# Designing a minibinder for a Capnocytophaga Mov34/MPN/PAD-1 family protein

The target is a Mov34/MPN/PAD-1 family protein from Capnocytophaga, possibly a single domain of it.

Target sequence: MEFEVNETQFKIDNSVFKIFKKYIQDDNKKEESGGVLVGKVYDNHIEILDCSEPTKFDKRSRYDFNRSFKSAQEFIDMKFKSSQGKEIYLGEWHTHPENNPKPSMPDLKNFEKSLKNNILNSNTHFMIIVGITSIYIGVYVDKKQVDNLSISNEIVYMKVNF

Starting binder: GYEAEIFLFPGLDSFEAELRREGSDEPLFRIKVKLRRLDDGSFRIERLRLFDPDGDEVTPDLTPDEAAAVEEVAAIGLAAFNAVRASR

Co-folded model of the target and the binder:
Amino acid sequence: MEFEVNETQFKIDNSVFKIFKKYIQDDNKKEESGGVLVGKVYDNHIEILDCSEPTKFDKRSRYDFNRSFKSAQEFIDMKFKSSQGKEIYLGEWHTHPENNPKPSMPDLKNFEKSLKNNILNSNTHFMIIVGITSIYIGVYVDKKQVDNLSISNEIVYMKVNF
Amino acid sequence: GYEAEIFLFPGLDSFEAELRREGSDEPLFRIKVKLRRLDDGSFRIERLRLFDPDGDEVTPDLTPDEAAAVEEVAAIGLAAFNAVRASR
Repeated sequence: MEFEVNETQFKIDNSVFKIFKKYIQDDNKKEESGGVLVGKVYDNHIEILDCSEPTKFDKRSRYDFNRSFKSAQEFIDMKFKSSQGKEIYLGEWHTHPENNPKPSMPDLKNFEKSLKNNILNSNTHFMIIVGITSIYIGVYVDKKQVDNLSISNEIVYMKVNF
Repeated sequence: GYEAEIFLFPGLDSFEAELRREGSDEPLFRIKVKLRRLDDGSFRIERLRLFDPDGDEVTPDLTPDEAAAVEEVAAIGLAAFNAVRASR
């Protein structure tokens, strides 16, 4: 699925949406989930190709997700190596239990802190919040949010053989 | 035979599919379909675009089997899209 926000062109691979659907907090027993985003940076667009999933080393509750740094780094390193250096860290995702999520002040501050405190291979990054009926996408250039959008999370997946 | 993974986007009047030969892990084509709403509330295909596995739009010389597979995916996706929208 292709997007343009503030002259930033980017794609989210359908496999990423498939992962997001697994973790939608549409049941009051579902814990907050999250992970990191990886993909490729081209001259004129960016492709978000994969994301990590929660691990047993993460700390989760209904309203909180503390991603294991070690598990996240291992995922990033594996994708970088398997892509011969072409797939890099592009940001993070997490879930919210509301229909139309917006980032909290802590969400914004923590993500900006993460971008400032880490060595980054791209000038563009994404903070994605997966709600029940919509997805918030924050676009960051040079560690600052330059724009955001919300898209419908109404995605129906099916597999057929013929 | 063939396998397809179909992603319906009801809020965008569209669907996408990844077509592959049965048993293959490699996609053959990615298919992107834009839909148009008719006066009766149903949808028809306005545009169908093919993409190679690298994401480039292509106009390939399809074999008869490949052309039939693309048509079948388009038909399945359209029917499923109309069914999802009718349930709302």

All structures and changes in binding described here come from a computer model, not from laboratory measurements.

## L8F and F9Y

What happens when two neighbors on the binder's first strand grow larger?

Predicted affinity falls, and the starting design remains the incumbent. Binder Leu8 lies against target Val156 and pairs with its backbone, while binder Phe9 touches target Met1 and Ile155. The model cannot place the new design reliably, so its contacts are unknown.

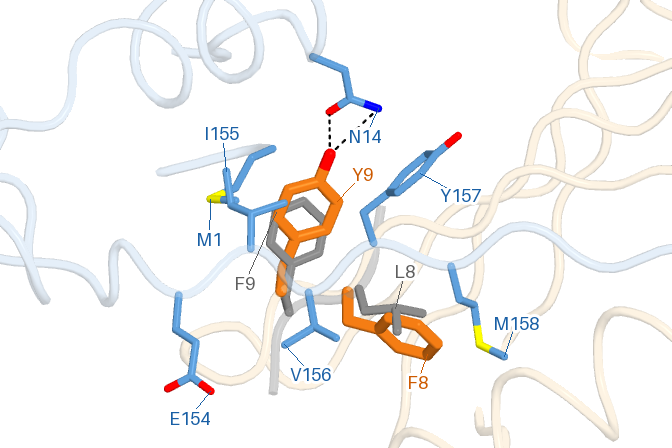
L8F and F9Y, with old side chains in gray, new ones in orange, and target residues including Met1, Ile155 and Val156 in blue. Here and below, any dashes link polar atoms that lie close in one sampled model; the description keeps to bonds found in a majority of the models.

## I76R

How does a charged replacement on the binder's helix fare?

Computed binding holds steady, so the incumbent stays. Like isoleucine, arginine rests on target Val160, perhaps using its hydrocarbon stem. Binder Arg88 adds packing against target Glu154, while binder Leu19 leaves target Phe162.

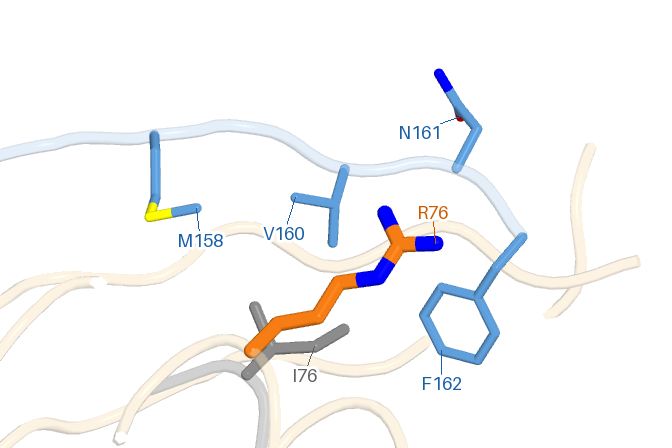
I76R near target Met158, Val160 and Phe162.

## E3L and L8W

What does a more hydrophobic first strand do?

This design is disfavored by the calculation and set aside. In the incumbent, Glu3 touches target Lys159 and Leu8 meets target Val156. No dependable complex emerges with the replacements; tryptophan may crowd the strand pairing, but its effect is not isolated.

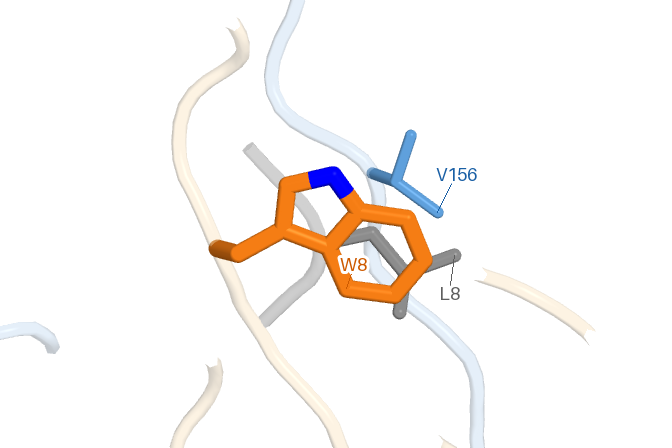
L8W beside target Val156.

## S14A

Does removing a hydroxyl from the binder's second strand matter?

Predicted affinity rises, making this design the incumbent. Ser14 has no consistent target partner, whereas Ala14 sits against target Met1, plausibly because a methyl group suits the nonpolar methionine. Binder Glu16 also reaches that methionine, and binder Arg49 gains a salt bridge to target Glu2.

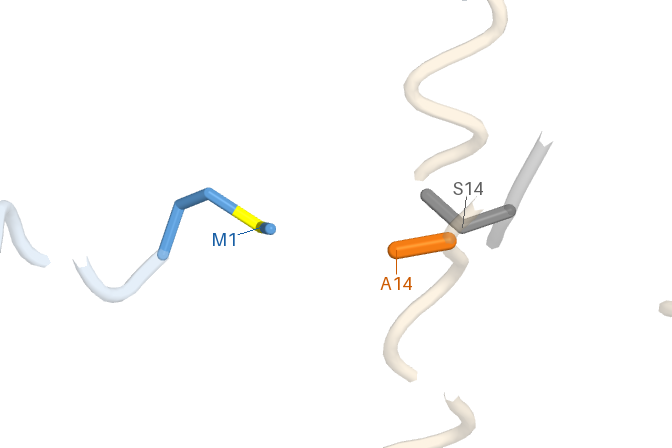
S14A beside target Met1.

## I6V, P10N and E72V

What follows from changing a strand, a loop and the helix together?

Computed binding goes down sharply, and the design is dropped. The incumbent's Ile6 packs and pairs backbones with target Met158, its Pro10 touches target Glu154, and its Glu72 meets target Phe162. The new placement is too uncertain to interpret, though a shorter strand side chain or a looser loop could contribute.

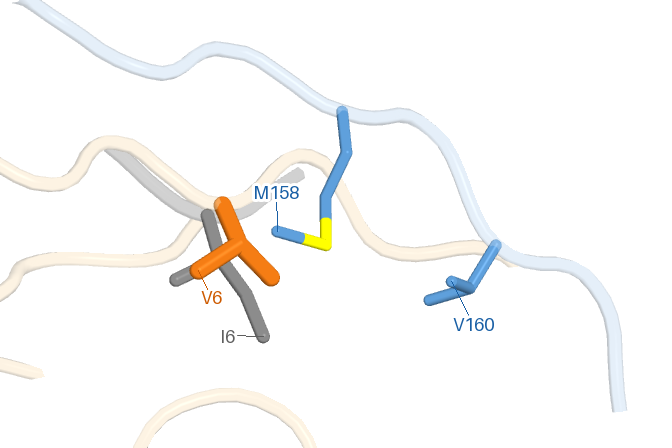
I6V near target Met158 and Val160.

## E5W, L8M and A69Y

How does the complex respond to two new aromatics and a methionine?

They are predicted to destabilize it greatly and are not kept. Binder Glu5 forms a salt bridge with target Lys18 and a hydrogen bond with target Tyr157; binder Leu8 and Ala69 touch target Val156 and Phe162, respectively. Tryptophan cannot supply that salt bridge, but without a trustworthy new structure the cause stays open.

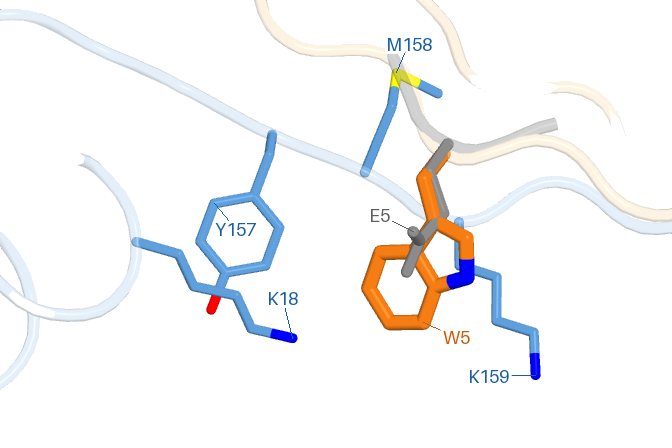
E5W near target Lys18 and Tyr157.

## F7Y and R88Y

What do tyrosines on the binder's first strand and at its C-terminus do?

The design is less likely to bind, by the model, so the incumbent stands. Binder Tyr7 keeps Phe7's target partners, Asn14, Lys18 and Tyr157. Binder Tyr88 trades arginine's salt bridge with target Glu154 for a hydrogen bond and packing. Either the lost charge pair or the added hydroxyl at position 7 could be costly.

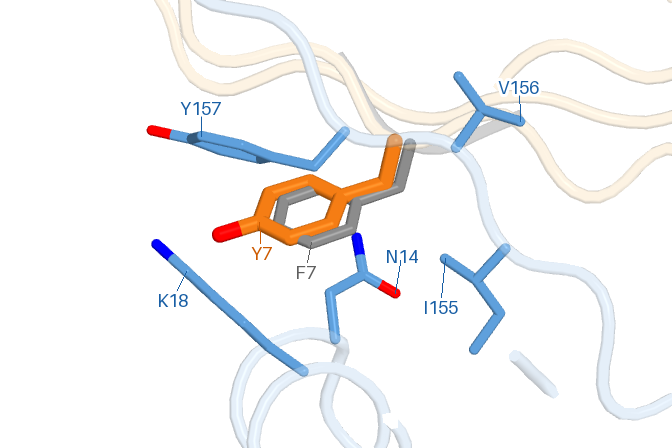
F7Y among target Asn14, Lys18 and Tyr157.

## G11A, L12Y and S87A

What comes of a loop tyrosine and two alanines?

Computed binding goes up, and all three join Ala14 in the incumbent. Binder Leu12 touches target Met1 and Phe3; Tyr12 keeps the methionine contact and reaches target Ser152, hydrogen bonding to its backbone. Binder Ala11 only grazes that serine and Ala87 has no lasting contact, so tyrosine is the likeliest contributor, though it is not tested alone. The contacts that binder Glu16 and Arg49 gained earlier disappear.

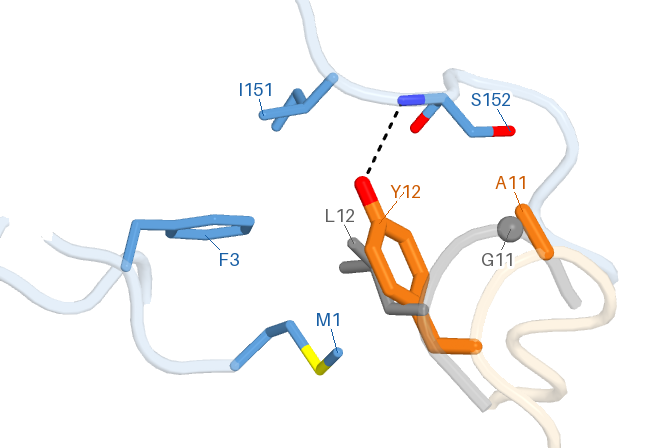
L12Y and G11A near target Met1, Phe3 and Ser152.

## E16D

Does shortening an acid on the binder's second strand change anything?

Predicted affinity is essentially unchanged, and the incumbent keeps Glu16. Both acids hydrogen bond to target Asn14, suggesting that either length serves.

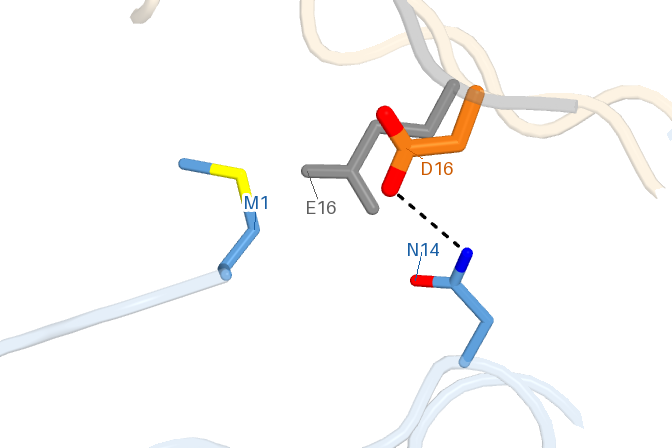
E16D near target Met1 and Asn14.

## G55N and V84Y

What happens when a loop gains an amide and the helix a phenol?

The pair is predicted to stabilize the complex and enters the incumbent. Where Gly55 has no regular partner, binder Asn55 makes a backbone hydrogen bond with target Lys11, and touches and hydrogen bonds to target Glu47. Binder Tyr84 preserves valine's contact with target Val156 while adding packing and a hydrogen bond to target Glu154. Either replacement, or both, may account for the gain.

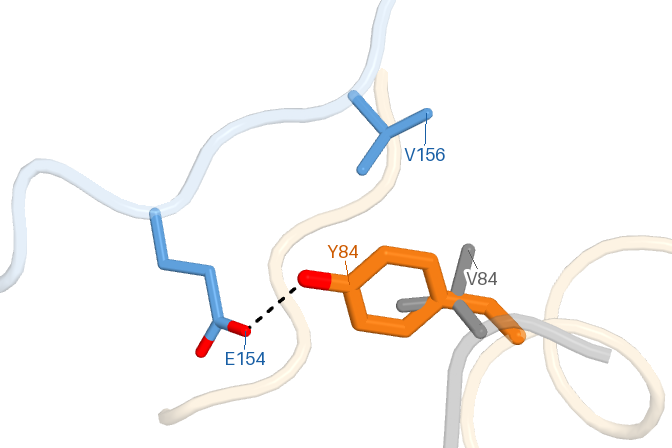
V84Y beside target Glu154 and Val156.

## E3S and E18I

What is the effect of removing two of the binder's negative charges?

The calculation shows no clear preference, so neither replacement is kept. Binder Ser3 loses Glu3's salt bridge to target Lys159, while binder Ile18 removes a like charge near target Asp13. Binder Asn55 also loses its hydrogen bond to target Glu47. These effects may cancel, or each may be small.

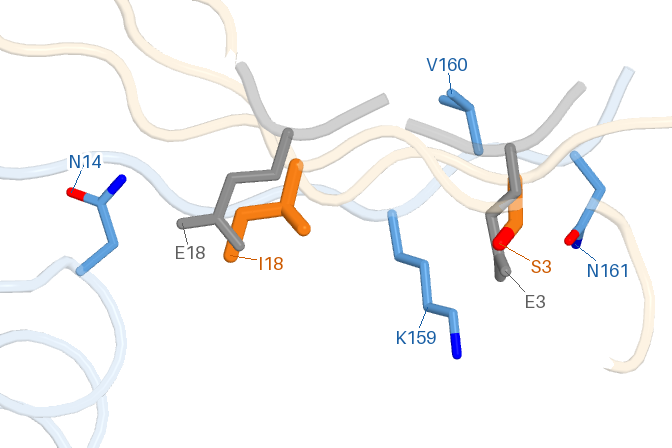
E3S and E18I with target Asn14, Lys159, Val160 and Asn161.

## E72V

How does this helix replacement behave alone?

Computed binding stays level, and the incumbent retains Glu72. Either side chain leans on target Phe162. This points toward I6V or P10N in the earlier steep drop, although the surrounding design has since changed.

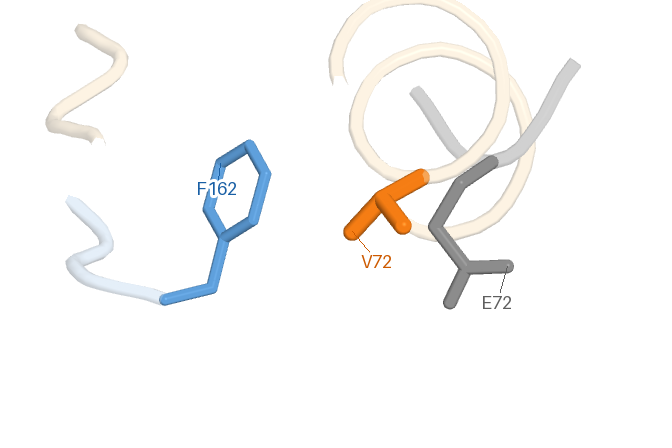
E72V beside target Phe162.

## G1S

Does a side chain at the binder's N-terminus make a difference?

Predicted affinity hardly moves, so Gly1 remains. Serine, like glycine, only brushes target Phe162, and binder Glu3 loses its packing against target Lys159 without evident cost.

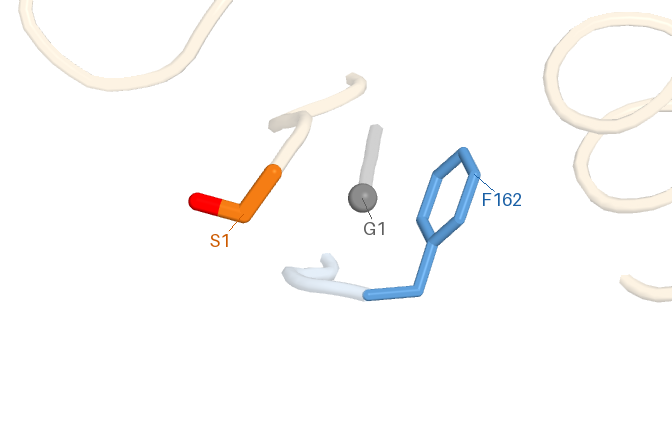
G1S near target Phe162.

## Y12F, E18I and G77A

How do three more hydrophobic residues fare together?

Predicted affinity falls steeply, and the incumbent holds. Binder Phe12 lacks Tyr12's hydrogen bond to target Ser152 and lies against target Met1, Phe3 and Ile151. Binder Ile18 touches target Asn14, and binder Glu3 loses its salt bridge to target Lys159. Since E18I is tolerated alongside E3S, the missing hydroxyl is a reasonable suspect. However, Ala77, which has no persistent target contact, could disturb the binder's own fold.

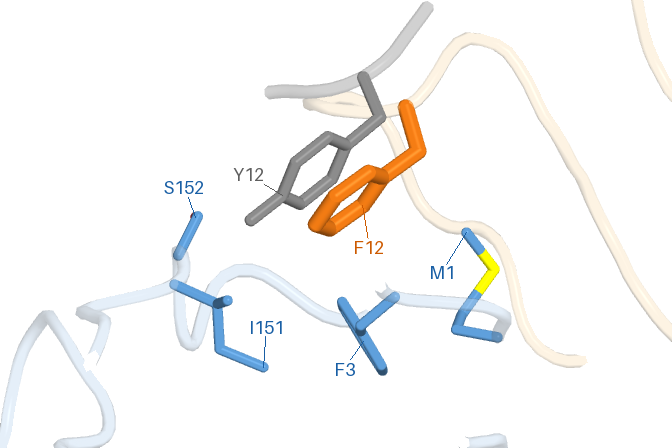
Y12F among target Met1, Phe3, Ile151 and Ser152.

## F7W, R20Q and A80Y

What results from bulky aromatics on strand and helix, plus a glutamine?

The design is disfavored by the calculation and goes no further. Binder Trp7 keeps target Asn14 and Tyr157 but exchanges target Lys18 for Ile155. Binder Tyr80 meets target Met158 as alanine does, and position 20 stays out of the interface. Packing increases at several other spots, so the contacts offer no clear explanation.

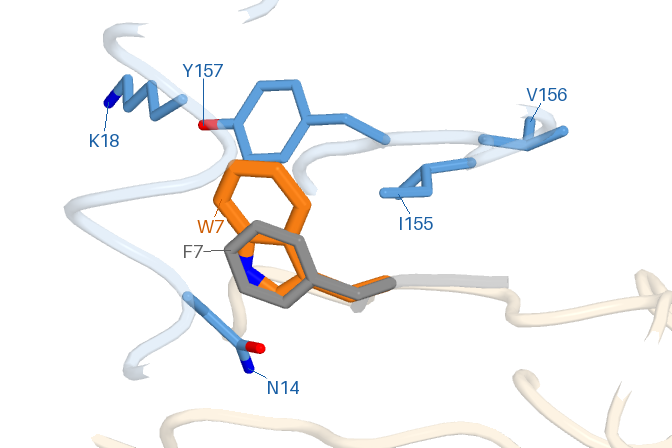
F7W among target Asn14, Lys18, Ile155 and Tyr157.

## D56R

What does reversing a charge in a binder loop do?

The design is about as likely to bind, by the model, and Asp56 stays. Neither residue engages the target consistently, which probably explains the indifference.

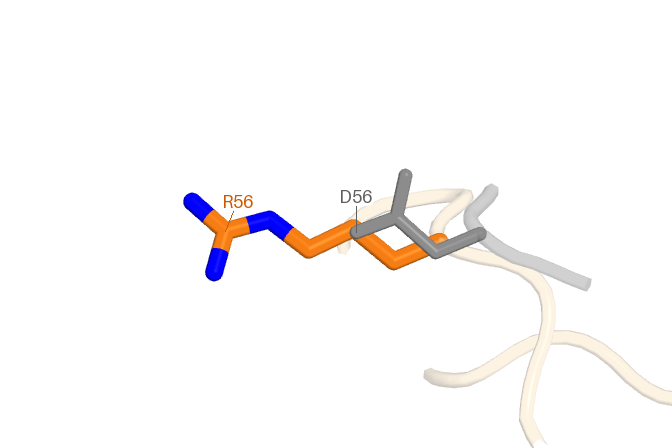
D56R, with no target residue close enough to show.

## F7M and E16S

What if the binder trades a ring for a flexible chain and an acid for serine?

Computed binding goes down a long way, leaving the incumbent in place. Binder Met7 keeps target Asn14 but leaves target Lys18 and Tyr157 for Phe17 and Ile155. Binder Ser16 still hydrogen bonds to target Asn14, yet lacks the bond that the incumbent's Glu16 makes to target Met1's backbone. Binder Lys32 also loses its salt bridge to target Glu2. Lost aromatic packing may matter, but the replacements cannot be separated.

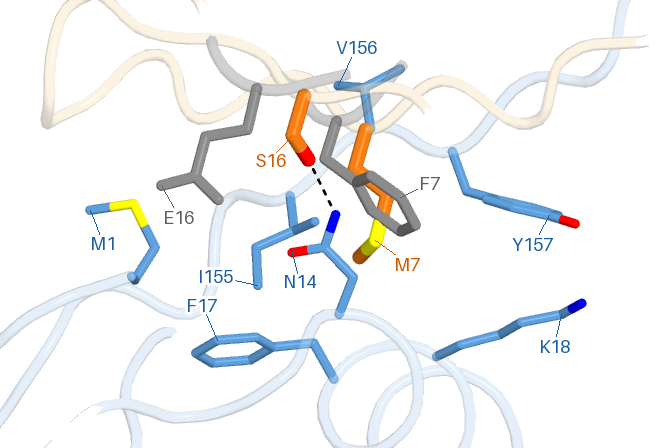
F7M and E16S with target Met1, Asn14, Phe17, Lys18 and Tyr157.

## E18I, D56R and I76R

How do these previously tried replacements behave in combination?

Predicted affinity is about the same, and none is adopted. Binder Ile18 removes the like charge near target Asp13, binder Arg56 finds no firm partner, and binder Arg76 maintains contact with target Val160. Relieving that apparent repulsion again brings no net gain.

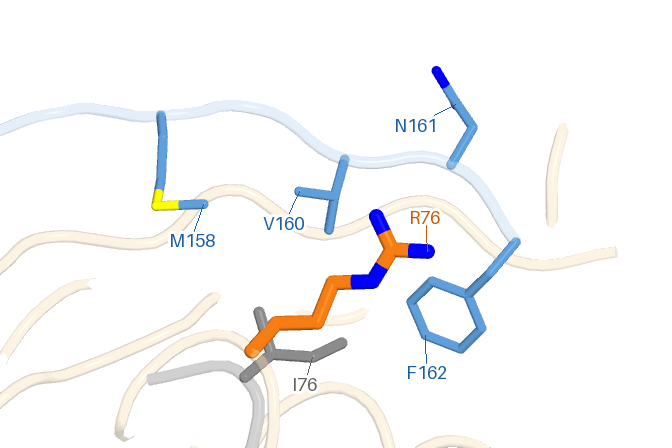
I76R near target Met158, Val160 and Phe162.

## The design with G11A, L12Y, S14A, G55N, V84Y and S87A

The best design overall is the incumbent established by G55N and V84Y. Its predicted affinity is far above the starting binder's, and its interface is modelled with confidence.

Final sequence: GYEAEIFLFPAYDAFEAELRREGSDEPLFRIKVKLRRLDDGSFRIERLRLFDPDNDEVTPDLTPDEAAAVEEVAAIGLAAFNAYRAAR

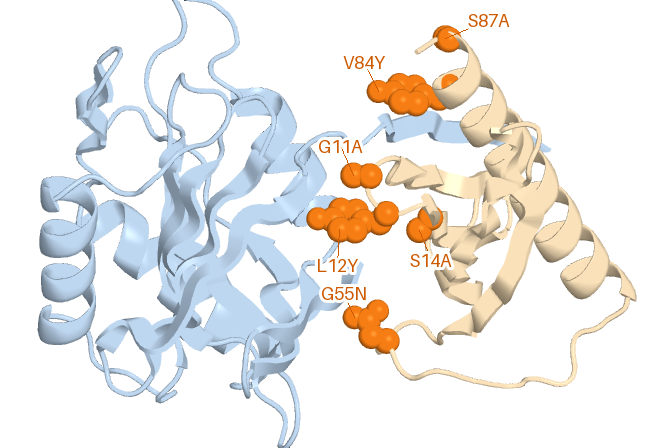
The final complex, with the target pale blue, the binder pale orange, and side chains that differ from the start as orange spheres.

## What this target wants

The predictions favor a binder strand whose Tyr2, Ala4, Ile6 and Leu8 pair with the backbones of target Phe162, Val160, Met158 and Val156. Between them, binder Glu5 offers an acid to target Lys18, and binder Phe7 a ring to target Tyr157. The binder's helix covers the same hydrophobic target stretch, tolerating valine at 72 or arginine at 76.

The favored designs add contacts around this core: a small nonpolar residue at binder position 14 for target Met1, tyrosines at 12 and 84 that pack and hydrogen bond with target Ser152 and Glu154, and asparagine at 55 for target Lys11 and Glu47. Only Ala14's benefit is isolated.

The calculation disfavors every design that alters binder positions 5 through 10, as well as the one removing Tyr12's hydroxyl. Each carries several replacements, so individual blame is uncertain, but the predictions favor leaving these residues alone, especially Phe7 and Leu8.